Biochemist: A tyrosine on one strand of our target, 8-oxo-dGTP diphosphatase from Bacillota, meets two helices of a 71-residue minibinder.

The target sequence is: MKQVTAAIIRQDNKVLIAQRAADDECGLLWEFPGGKLEEGETPEECITREIKEELNLDVEVIDIFTTSIYRYNSQDIKFTVFNVRLIGGNLRLNVHNQVKWVDINQLKNYNFMPADIEFVEKLVRDV

The starting binder is: SELLKKVAKILIQVYFDVRETLKEKGDSSDDAFERVFLRLEKEYLKENGLGEKVDEEIAQKMFDKFFLKSR

The two are predicted to dock like this:
Amino acid sequence: MKQVTAAIIRQDNKVLIAQRAADDECGLLWEFPGGKLEEGETPEECITREIKEELNLDVEVIDIFTTSIYRYNSQDIKFTVFNVRLIGGNLRLNVHNQVKWVDINQLKNYNFMPADIEFVEKLVRDV
Amino acid sequence: SELLKKVAKILIQVYFDVRETLKEKGDSSDDAFERVFLRLEKEYLKENGLGEKVDEEIAQKMFDKFFLKSR
């Protein structure tokens, strides 16, 4: 089973969303930042590493926002999405086209990567 | 590549429509997502002149991007 992490980075009533690079085949779609677990990593270590690598931000894991499992082509993928707190760092866009702090009620105005859509729906529902 | 971008757009629409289909039918079986996804993928590719199935290497690349956050 492959594992993927993502982060809900909150500040006031906003969440941070990130736009994939323009030259990507899924370019300009939005996502909650994160990535694949590396060998020997916990999911918490993974998301902390990914946010630092992608955005140069330091975050602290609060708890699990949600998990989901996808089965496709004989592959099982587990997403673990964390609520995190921003604790430091200096924003740098190392892989993304842009980022935005967005009110949860405005998330519907953005086109998200397929796997992230259910996280948007849950954020809106949980308000 | 332009082919990969066209395929990505189609698969995104497939994904949206699978979710709507599963909601409407209330199908919660373990294989429901994959079963409906494969059916709609075939239909939508055919409608766009891309055959009935994406080449295996392309399909794996798009899966990696959609679900594994590959760059």
């Amino acid at each position: 089973m492959k594992q993927v992490t993502a982060a809900i980075i909150r500040q006031d009533n906003k969440v941070l969303i990130a736009q994939r690079a323009a030259d990507d085949e899924c370019g300009l779609l939005w996502e909650f930042p994160g990535g694949k677990l590396e060998e020997g990593e916990t999911p918490e270590e993974c998301i902390t590493r990914e946010i630092k690598e992608e955005l140069n931000l330091d975050v602290e894991v609060i708890d699990i926002f949600t998990t989901s499992i996808y089965r496709y082509n004989s592959q099982d993928i587990k997403f673990t999405v964390f609520n995190v707190r921003l604790i430091g760092g200096n924003l740098r866009l190392n892989v993304h086209n842009q980022v935005k702090w967005v009110d949860i009620n405005q998330l519907k105005n953005y086109n998200f990567m397929p796997a992230d859509i259910e996280f948007v729906e849950k954020l809106v529902r949980d308000v | 590549s332009e082919l990969l971008k066209k395929v990505a757009k189609i698969l995104i629409q497939v994904y949206f429509d699978v979710r709507e289909t599963l909601k409407e039918k209330g199908d919660s079986s373990d294989d429901a997502f994959e079963r409906v996804f494969l059916r709609l993928e075939k239909e939508y590719l055919k409608e766009n002149g891309l055959g009935e199935k994406v080449d295996e290497e392309i399909a794996q690349k798009m899966f990696d991007k959609f679900f594994l956050k590959s760059r």

Structural biologist: That is the target's Tyr72. Every structure and outcome we discuss is computed, with nothing measured.

Biochemist: The binder's first residue grazes target Glu25. How would serine 1 to histidine change the interaction?

Structural biologist: It likely wouldn't, by prediction. The histidine finds no lasting contact from the end of the chain, and the starting binder remains the parent sequence.

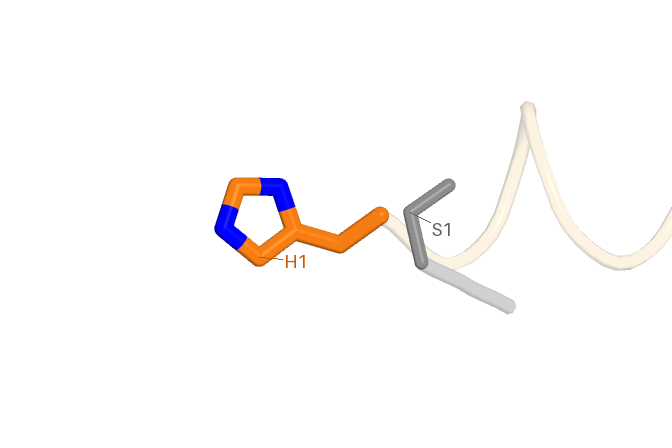
Serine 1 to histidine, with the old side chain gray and the new orange; target residues, blue in close-ups, are too distant to appear. Throughout, dashed lines are the polar contacts of just the one model drawn; the text goes by what most predictions agree on, which may be fewer bonds.

Biochemist: In the binder's third helix, Lys65 forms salt bridges with target Asp24 and Glu25, touches Cys26 and lies near Arg20. What's the effect of lysine 65 to valine?

Structural biologist: Neutral, as modelled. Valine keeps only the Cys26 contact. Relief from repulsion by Arg20 may offset the lost bridges.

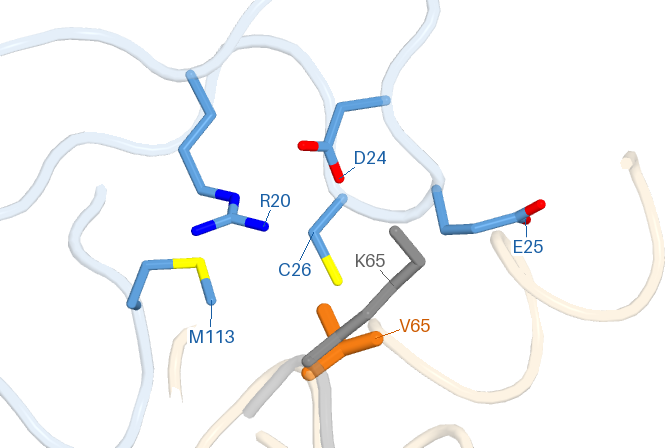
Lysine 65 to valine, with target Arg20, Asp24, Glu25 and Cys26.

Biochemist: Leu4, in the binder's first helix, rests against target Glu25. Does leucine 4 to tyrosine improve complementarity?

Structural biologist: No, predicted binding is unchanged. Tyrosine leans on the same glutamate, and its ring finds no additional partner.

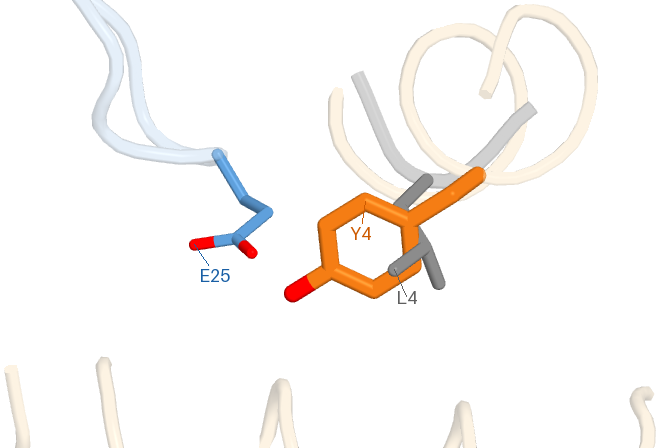
Leucine 4 to tyrosine, beside target Glu25.

Biochemist: The binder's Lys25, also in the first helix, has no stable target contact. Is binding worse or better with lysine 25 to glutamate?

Structural biologist: Neither, in the prediction. The glutamate also stays clear of the target, presumably why reversing the charge matters little.

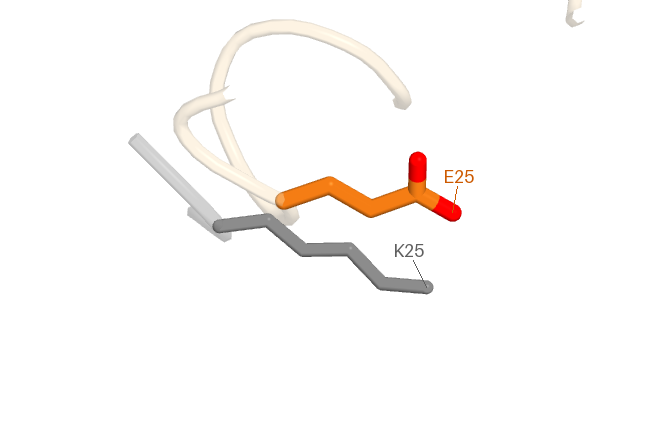
Lysine 25 to glutamate, with no target residue near enough to show.

Biochemist: Binder Met62, in the third helix, brushes target Glu25 and Cys26. Is methionine 62 to isoleucine likely to strengthen binding?

Structural biologist: No, it is predicted to be neutral. The shorter, branched isoleucine makes no persistent contact, suggesting those glancing touches contribute little.

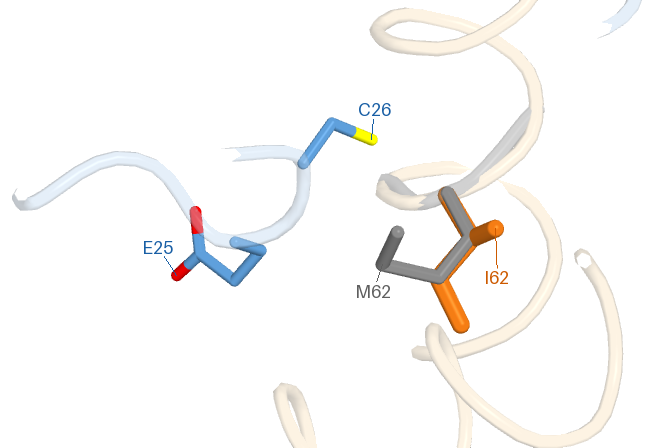
Methionine 62 to isoleucine, near target Glu25 and Cys26.

Biochemist: Back to binder Leu4, against target Glu25. Tell me whether leucine 4 to lysine binds better or worse than the parent sequence.

Structural biologist: Neither; computed binding looks about equal. Lysine touches Glu25 without forming a salt bridge. Elsewhere, contacts gained by the binder's second helix may balance lost polar ones.

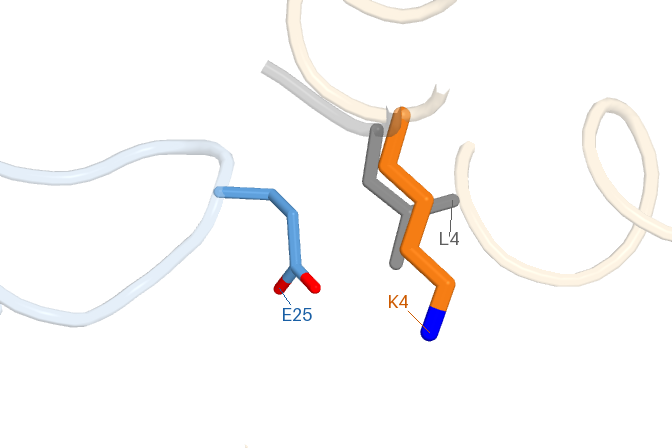
Leucine 4 to lysine, beside target Glu25.

Biochemist: Arg19, in the binder's first helix, lies against target Glu118 and pairs with Glu121. How would arginine 19 to tryptophan change the interaction?

Structural biologist: No change is expected. Tryptophan covers Ile117, Glu118 and Glu121 on the target helix and hydrogen-bonds to Glu121, plausibly making up for the salt bridge.

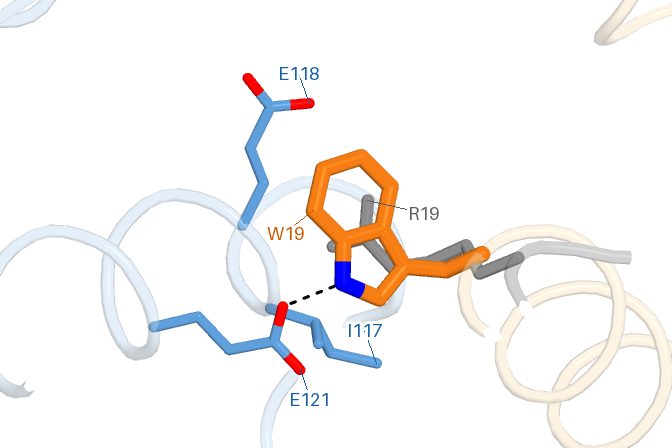
Arginine 19 to tryptophan, with target Ile117, Glu118 and Glu121.

Biochemist: Phe33, in the binder's second helix, just reaches target Arg71. What's the effect of phenylalanine 33 to histidine?

Structural biologist: Neutral, by prediction. Histidine also only skims that arginine, so the type of ring seems to matter little in this parent sequence.

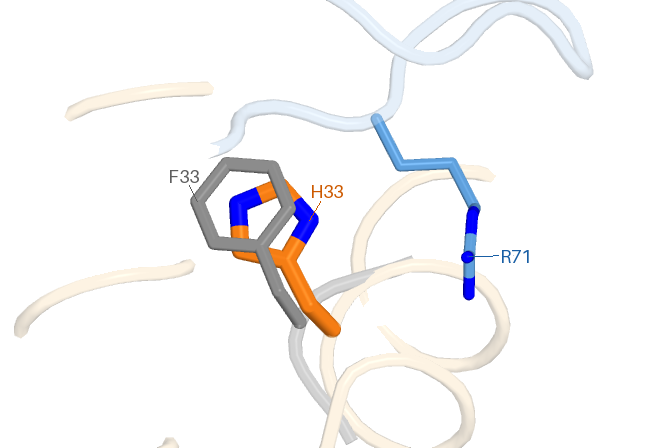
Phenylalanine 33 to histidine, near target Arg71.

Biochemist: Further along that helix, binder Leu38 lightly touches target Tyr72. Does leucine 38 to tyrosine improve complementarity?

Structural biologist: No, modelled binding is unchanged. The new ring settles against Tyr72 and hydrogen-bonds to the backbone of target Asn73. The contacts don't explain why this brings no gain.

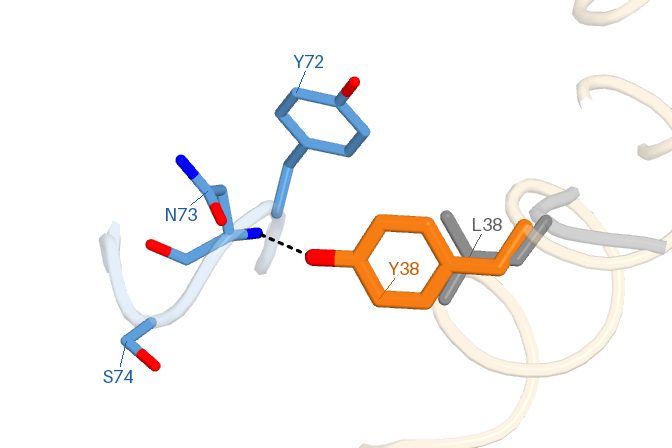
Leucine 38 to tyrosine, with target Tyr72, Asn73 and Ser74.

Biochemist: Binder Gln60, in the third helix, hydrogen-bonds to target Gln75. Is binding worse or better with glutamine 60 to asparagine?

Structural biologist: Neither, as computed. The shorter amide only grazes target Asn73 and Gln75. That bond may be dispensable, or offset by new contacts such as one from binder Glu41 to target Tyr72.

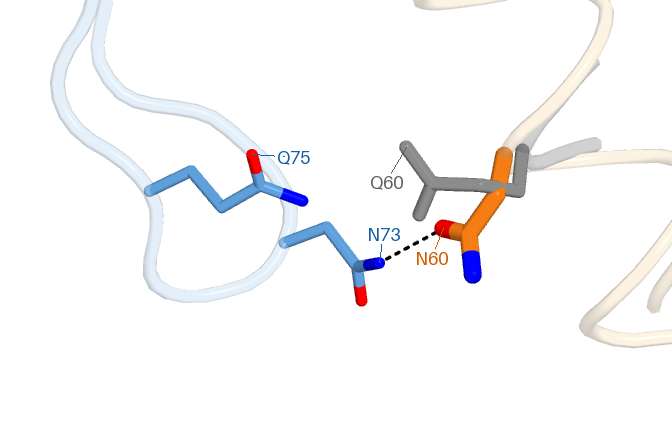
Glutamine 60 to asparagine, near target Asn73 and Gln75.

Biochemist: Glu34, in the binder's second helix, sits against target Tyr72 and hydrogen-bonds to the Asn73 backbone. Is glutamate 34 to arginine likely to strengthen binding?

Structural biologist: No, it is predicted to weaken it. The variant cannot be placed reliably, so its contacts are unknown. Arginine may fail to replace glutamate as a hydrogen-bond acceptor, or be repelled by target Arg71. The starting binder is still the parent sequence.

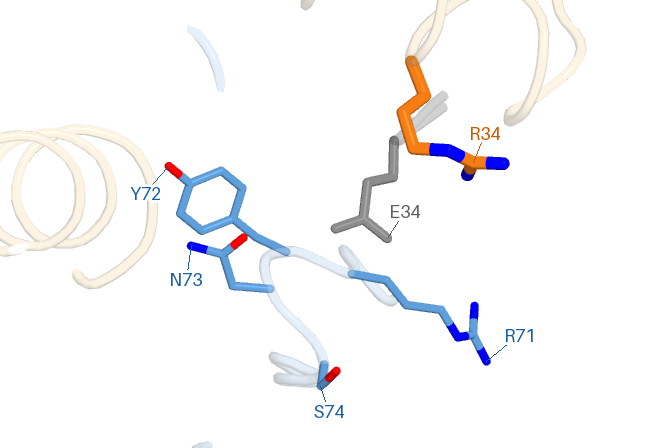
Glutamate 34 to arginine, with target Arg71, Tyr72, Asn73 and Ser74.

Biochemist: Binder Asp30, early in the second helix, scarcely reaches target Arg71. Tell me whether aspartate 30 to proline leaves binding better or worse.

Structural biologist: Far better, by prediction, and this becomes the parent sequence. Proline nestles against target Ile69 and Arg71. Binder Asp31 gains a salt bridge to that arginine, binder Glu34 touches it too, and binder Phe33 meets target Tyr70, though polar links to target Tyr70, Gln75 and Glu121 disappear. Proline often suits a helix's first turn, and may seat this one against the target strand.

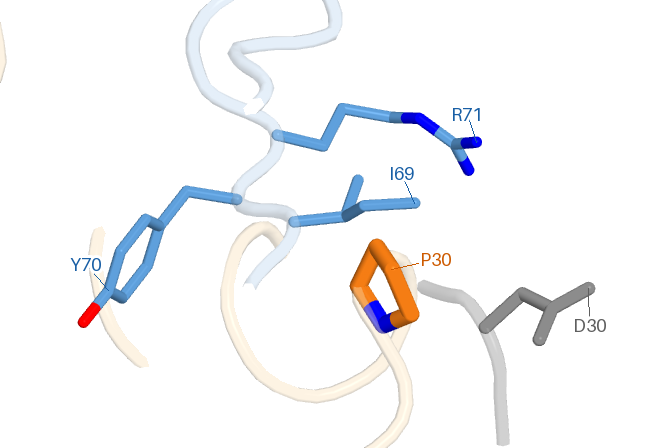
Aspartate 30 to proline, with the old binder overlaid on the new pose, beside target Ile69, Tyr70 and Arg71.

Biochemist: Phe66, in the binder's third helix, contacts target Cys26 and Pro114. How would phenylalanine 66 to leucine change the interaction?

Structural biologist: It would strengthen it, the prediction says, so leucine joins proline in the parent sequence. It keeps both partners, while binder Phe67 gains contact with Pro114 and binder Lys65 loses target Asp24 and Cys26. Perhaps the smaller side chain lets the neighboring ring settle closer.

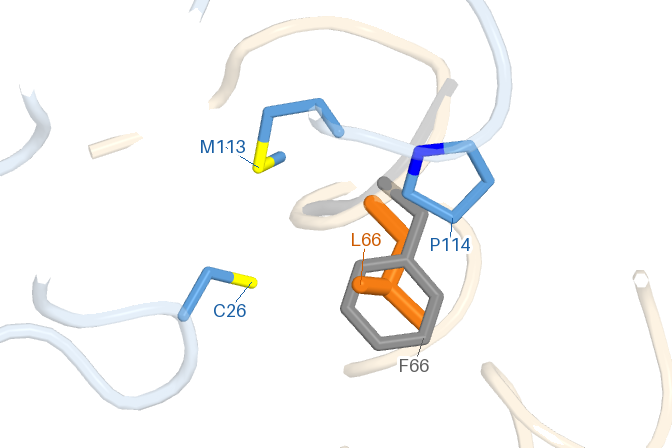
Phenylalanine 66 to leucine, with target Cys26, Met113 and Pro114.

Biochemist: Binder Leu4 still rests on target Glu25. What's the effect of leucine 4 to aspartate?

Structural biologist: Neutral, as modelled. Aspartate keeps the contact despite putting two negative charges together. Surrounding water may soften the repulsion.

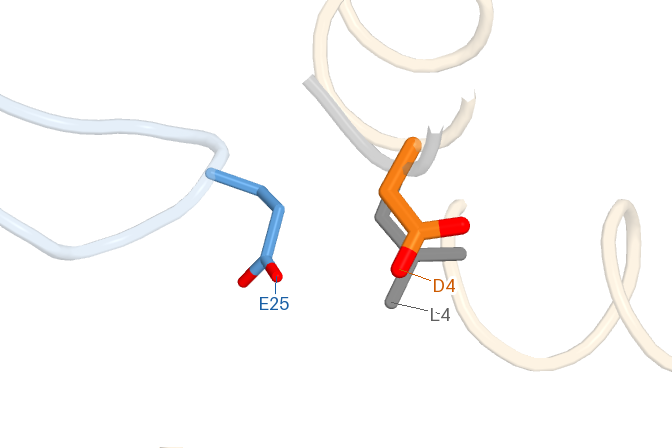
Leucine 4 to aspartate, beside target Glu25.

Biochemist: At that same contact, does leucine 4 to tyrosine improve complementarity in the current parent sequence?

Structural biologist: No, computed binding is unchanged. Tyrosine again lies against target Glu25. With aromatic, positive and negative replacements all tolerated, this position appears undemanding.

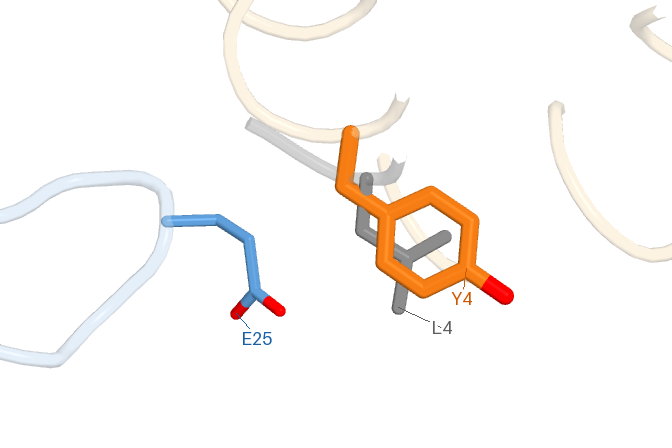
Leucine 4 to tyrosine, with target Glu25.

Biochemist: Ile12, in the binder's first helix, now only brushes target Leu29 and Pro114. Is binding worse or better with isoleucine 12 to tyrosine?

Structural biologist: Neither, by prediction, so isoleucine stays. Tyrosine presses against both and hydrogen-bonds to the backbone of target Phe112. The cost of stripping water from its hydroxyl may cancel the benefit.

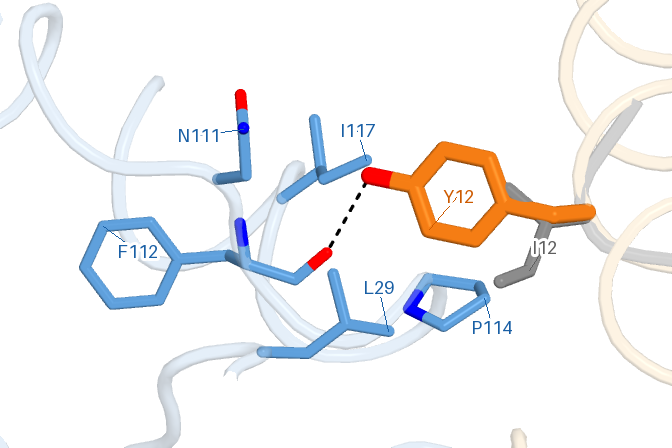
Isoleucine 12 to tyrosine, with target Leu29, Phe112 and Pro114.

Biochemist: Binder Asp31, in the second helix, has that salt bridge to target Arg71. Is aspartate 31 to glutamate likely to strengthen binding?

Structural biologist: Yes, that is the prediction, and the edit enters the parent sequence. The bridge persists, and the binder's own Arg71 no longer sits close to the like charge of target Arg20. Glutamate's extra reach may improve the bridge's geometry, though the contacts don't establish that.

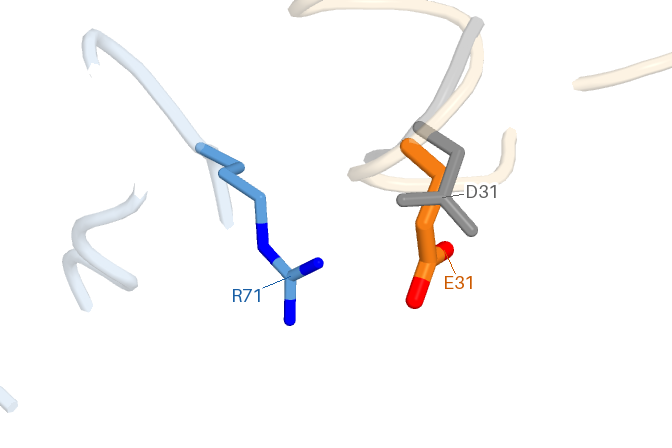
Aspartate 31 to glutamate, beside target Arg71.

Biochemist: Phe63, in the binder's third helix, lies against target Tyr72 and Ile77. Tell me whether phenylalanine 63 to histidine binds better or worse than the parent sequence.

Structural biologist: Far worse, as predicted, so phenylalanine stays. Histidine touches target Tyr70 and Tyr72 but loses Ile77. A smaller, polar ring probably suits this hydrophobic patch poorly.

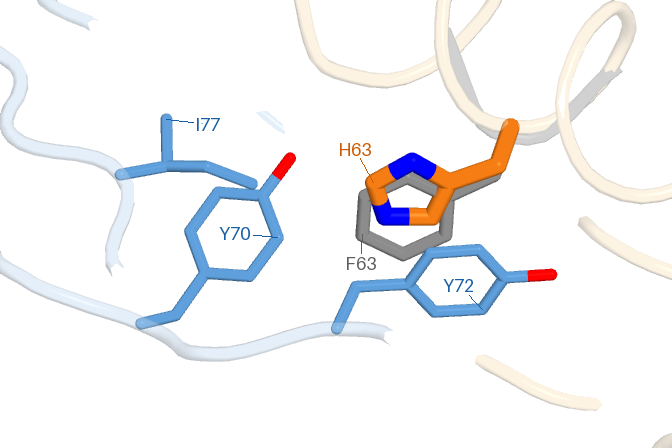
Phenylalanine 63 to histidine, with target Tyr70, Tyr72 and Ile77.

Biochemist: Which variant ranks best overall?

Structural biologist: The one combining aspartate 30 to proline, phenylalanine 66 to leucine and aspartate 31 to glutamate. It is predicted to bind far better than the start, with a confidently modelled interface.

Its sequence is: SELLKKVAKILIQVYFDVRETLKEKGDSSPEAFERVFLRLEKEYLKENGLGEKVDEEIAQKMFDKLFLKSR

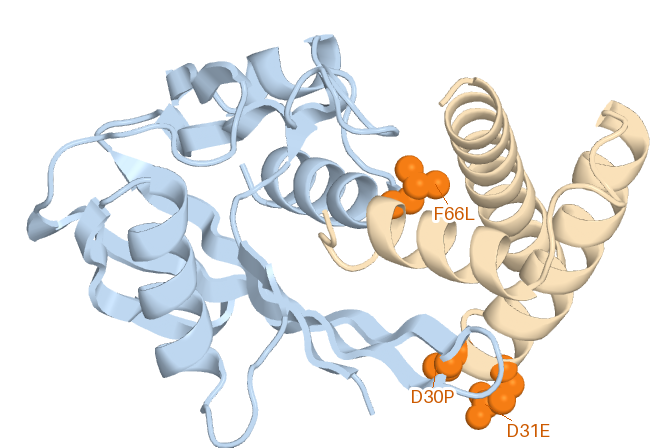
The final complex, with the target pale blue, the binder pale orange and side chains that differ from the start as orange spheres.

Biochemist: So what does this target want from a binder?

Structural biologist: The predictions favor a second helix fitted along the target strand from Ile69 to Tyr72. On the binder, that means proline at 30, glutamate at 31 to pair with target Arg71, and glutamate at 34 to hydrogen-bond with the backbone of target Asn73 and Ser74. In the third helix they favor hydrophobic side chains of suitable size: phenylalanine at 63 against target Tyr72 and Ile77, and leucine over phenylalanine at 66 against target Cys26 and Pro114.

Binder Tyr15, Phe16 and Phe67 also cover the target helix that begins at Pro114, and binder Lys69 bridges target Glu31 and Asp116, but no variant tests them. Binder positions 4, 12, 19, 38 and 65 tolerate the replacements tried, and extra contacts alone need not improve predicted binding. What the predictions argue against is arginine at 34 and, above all, a polar ring like histidine at 63.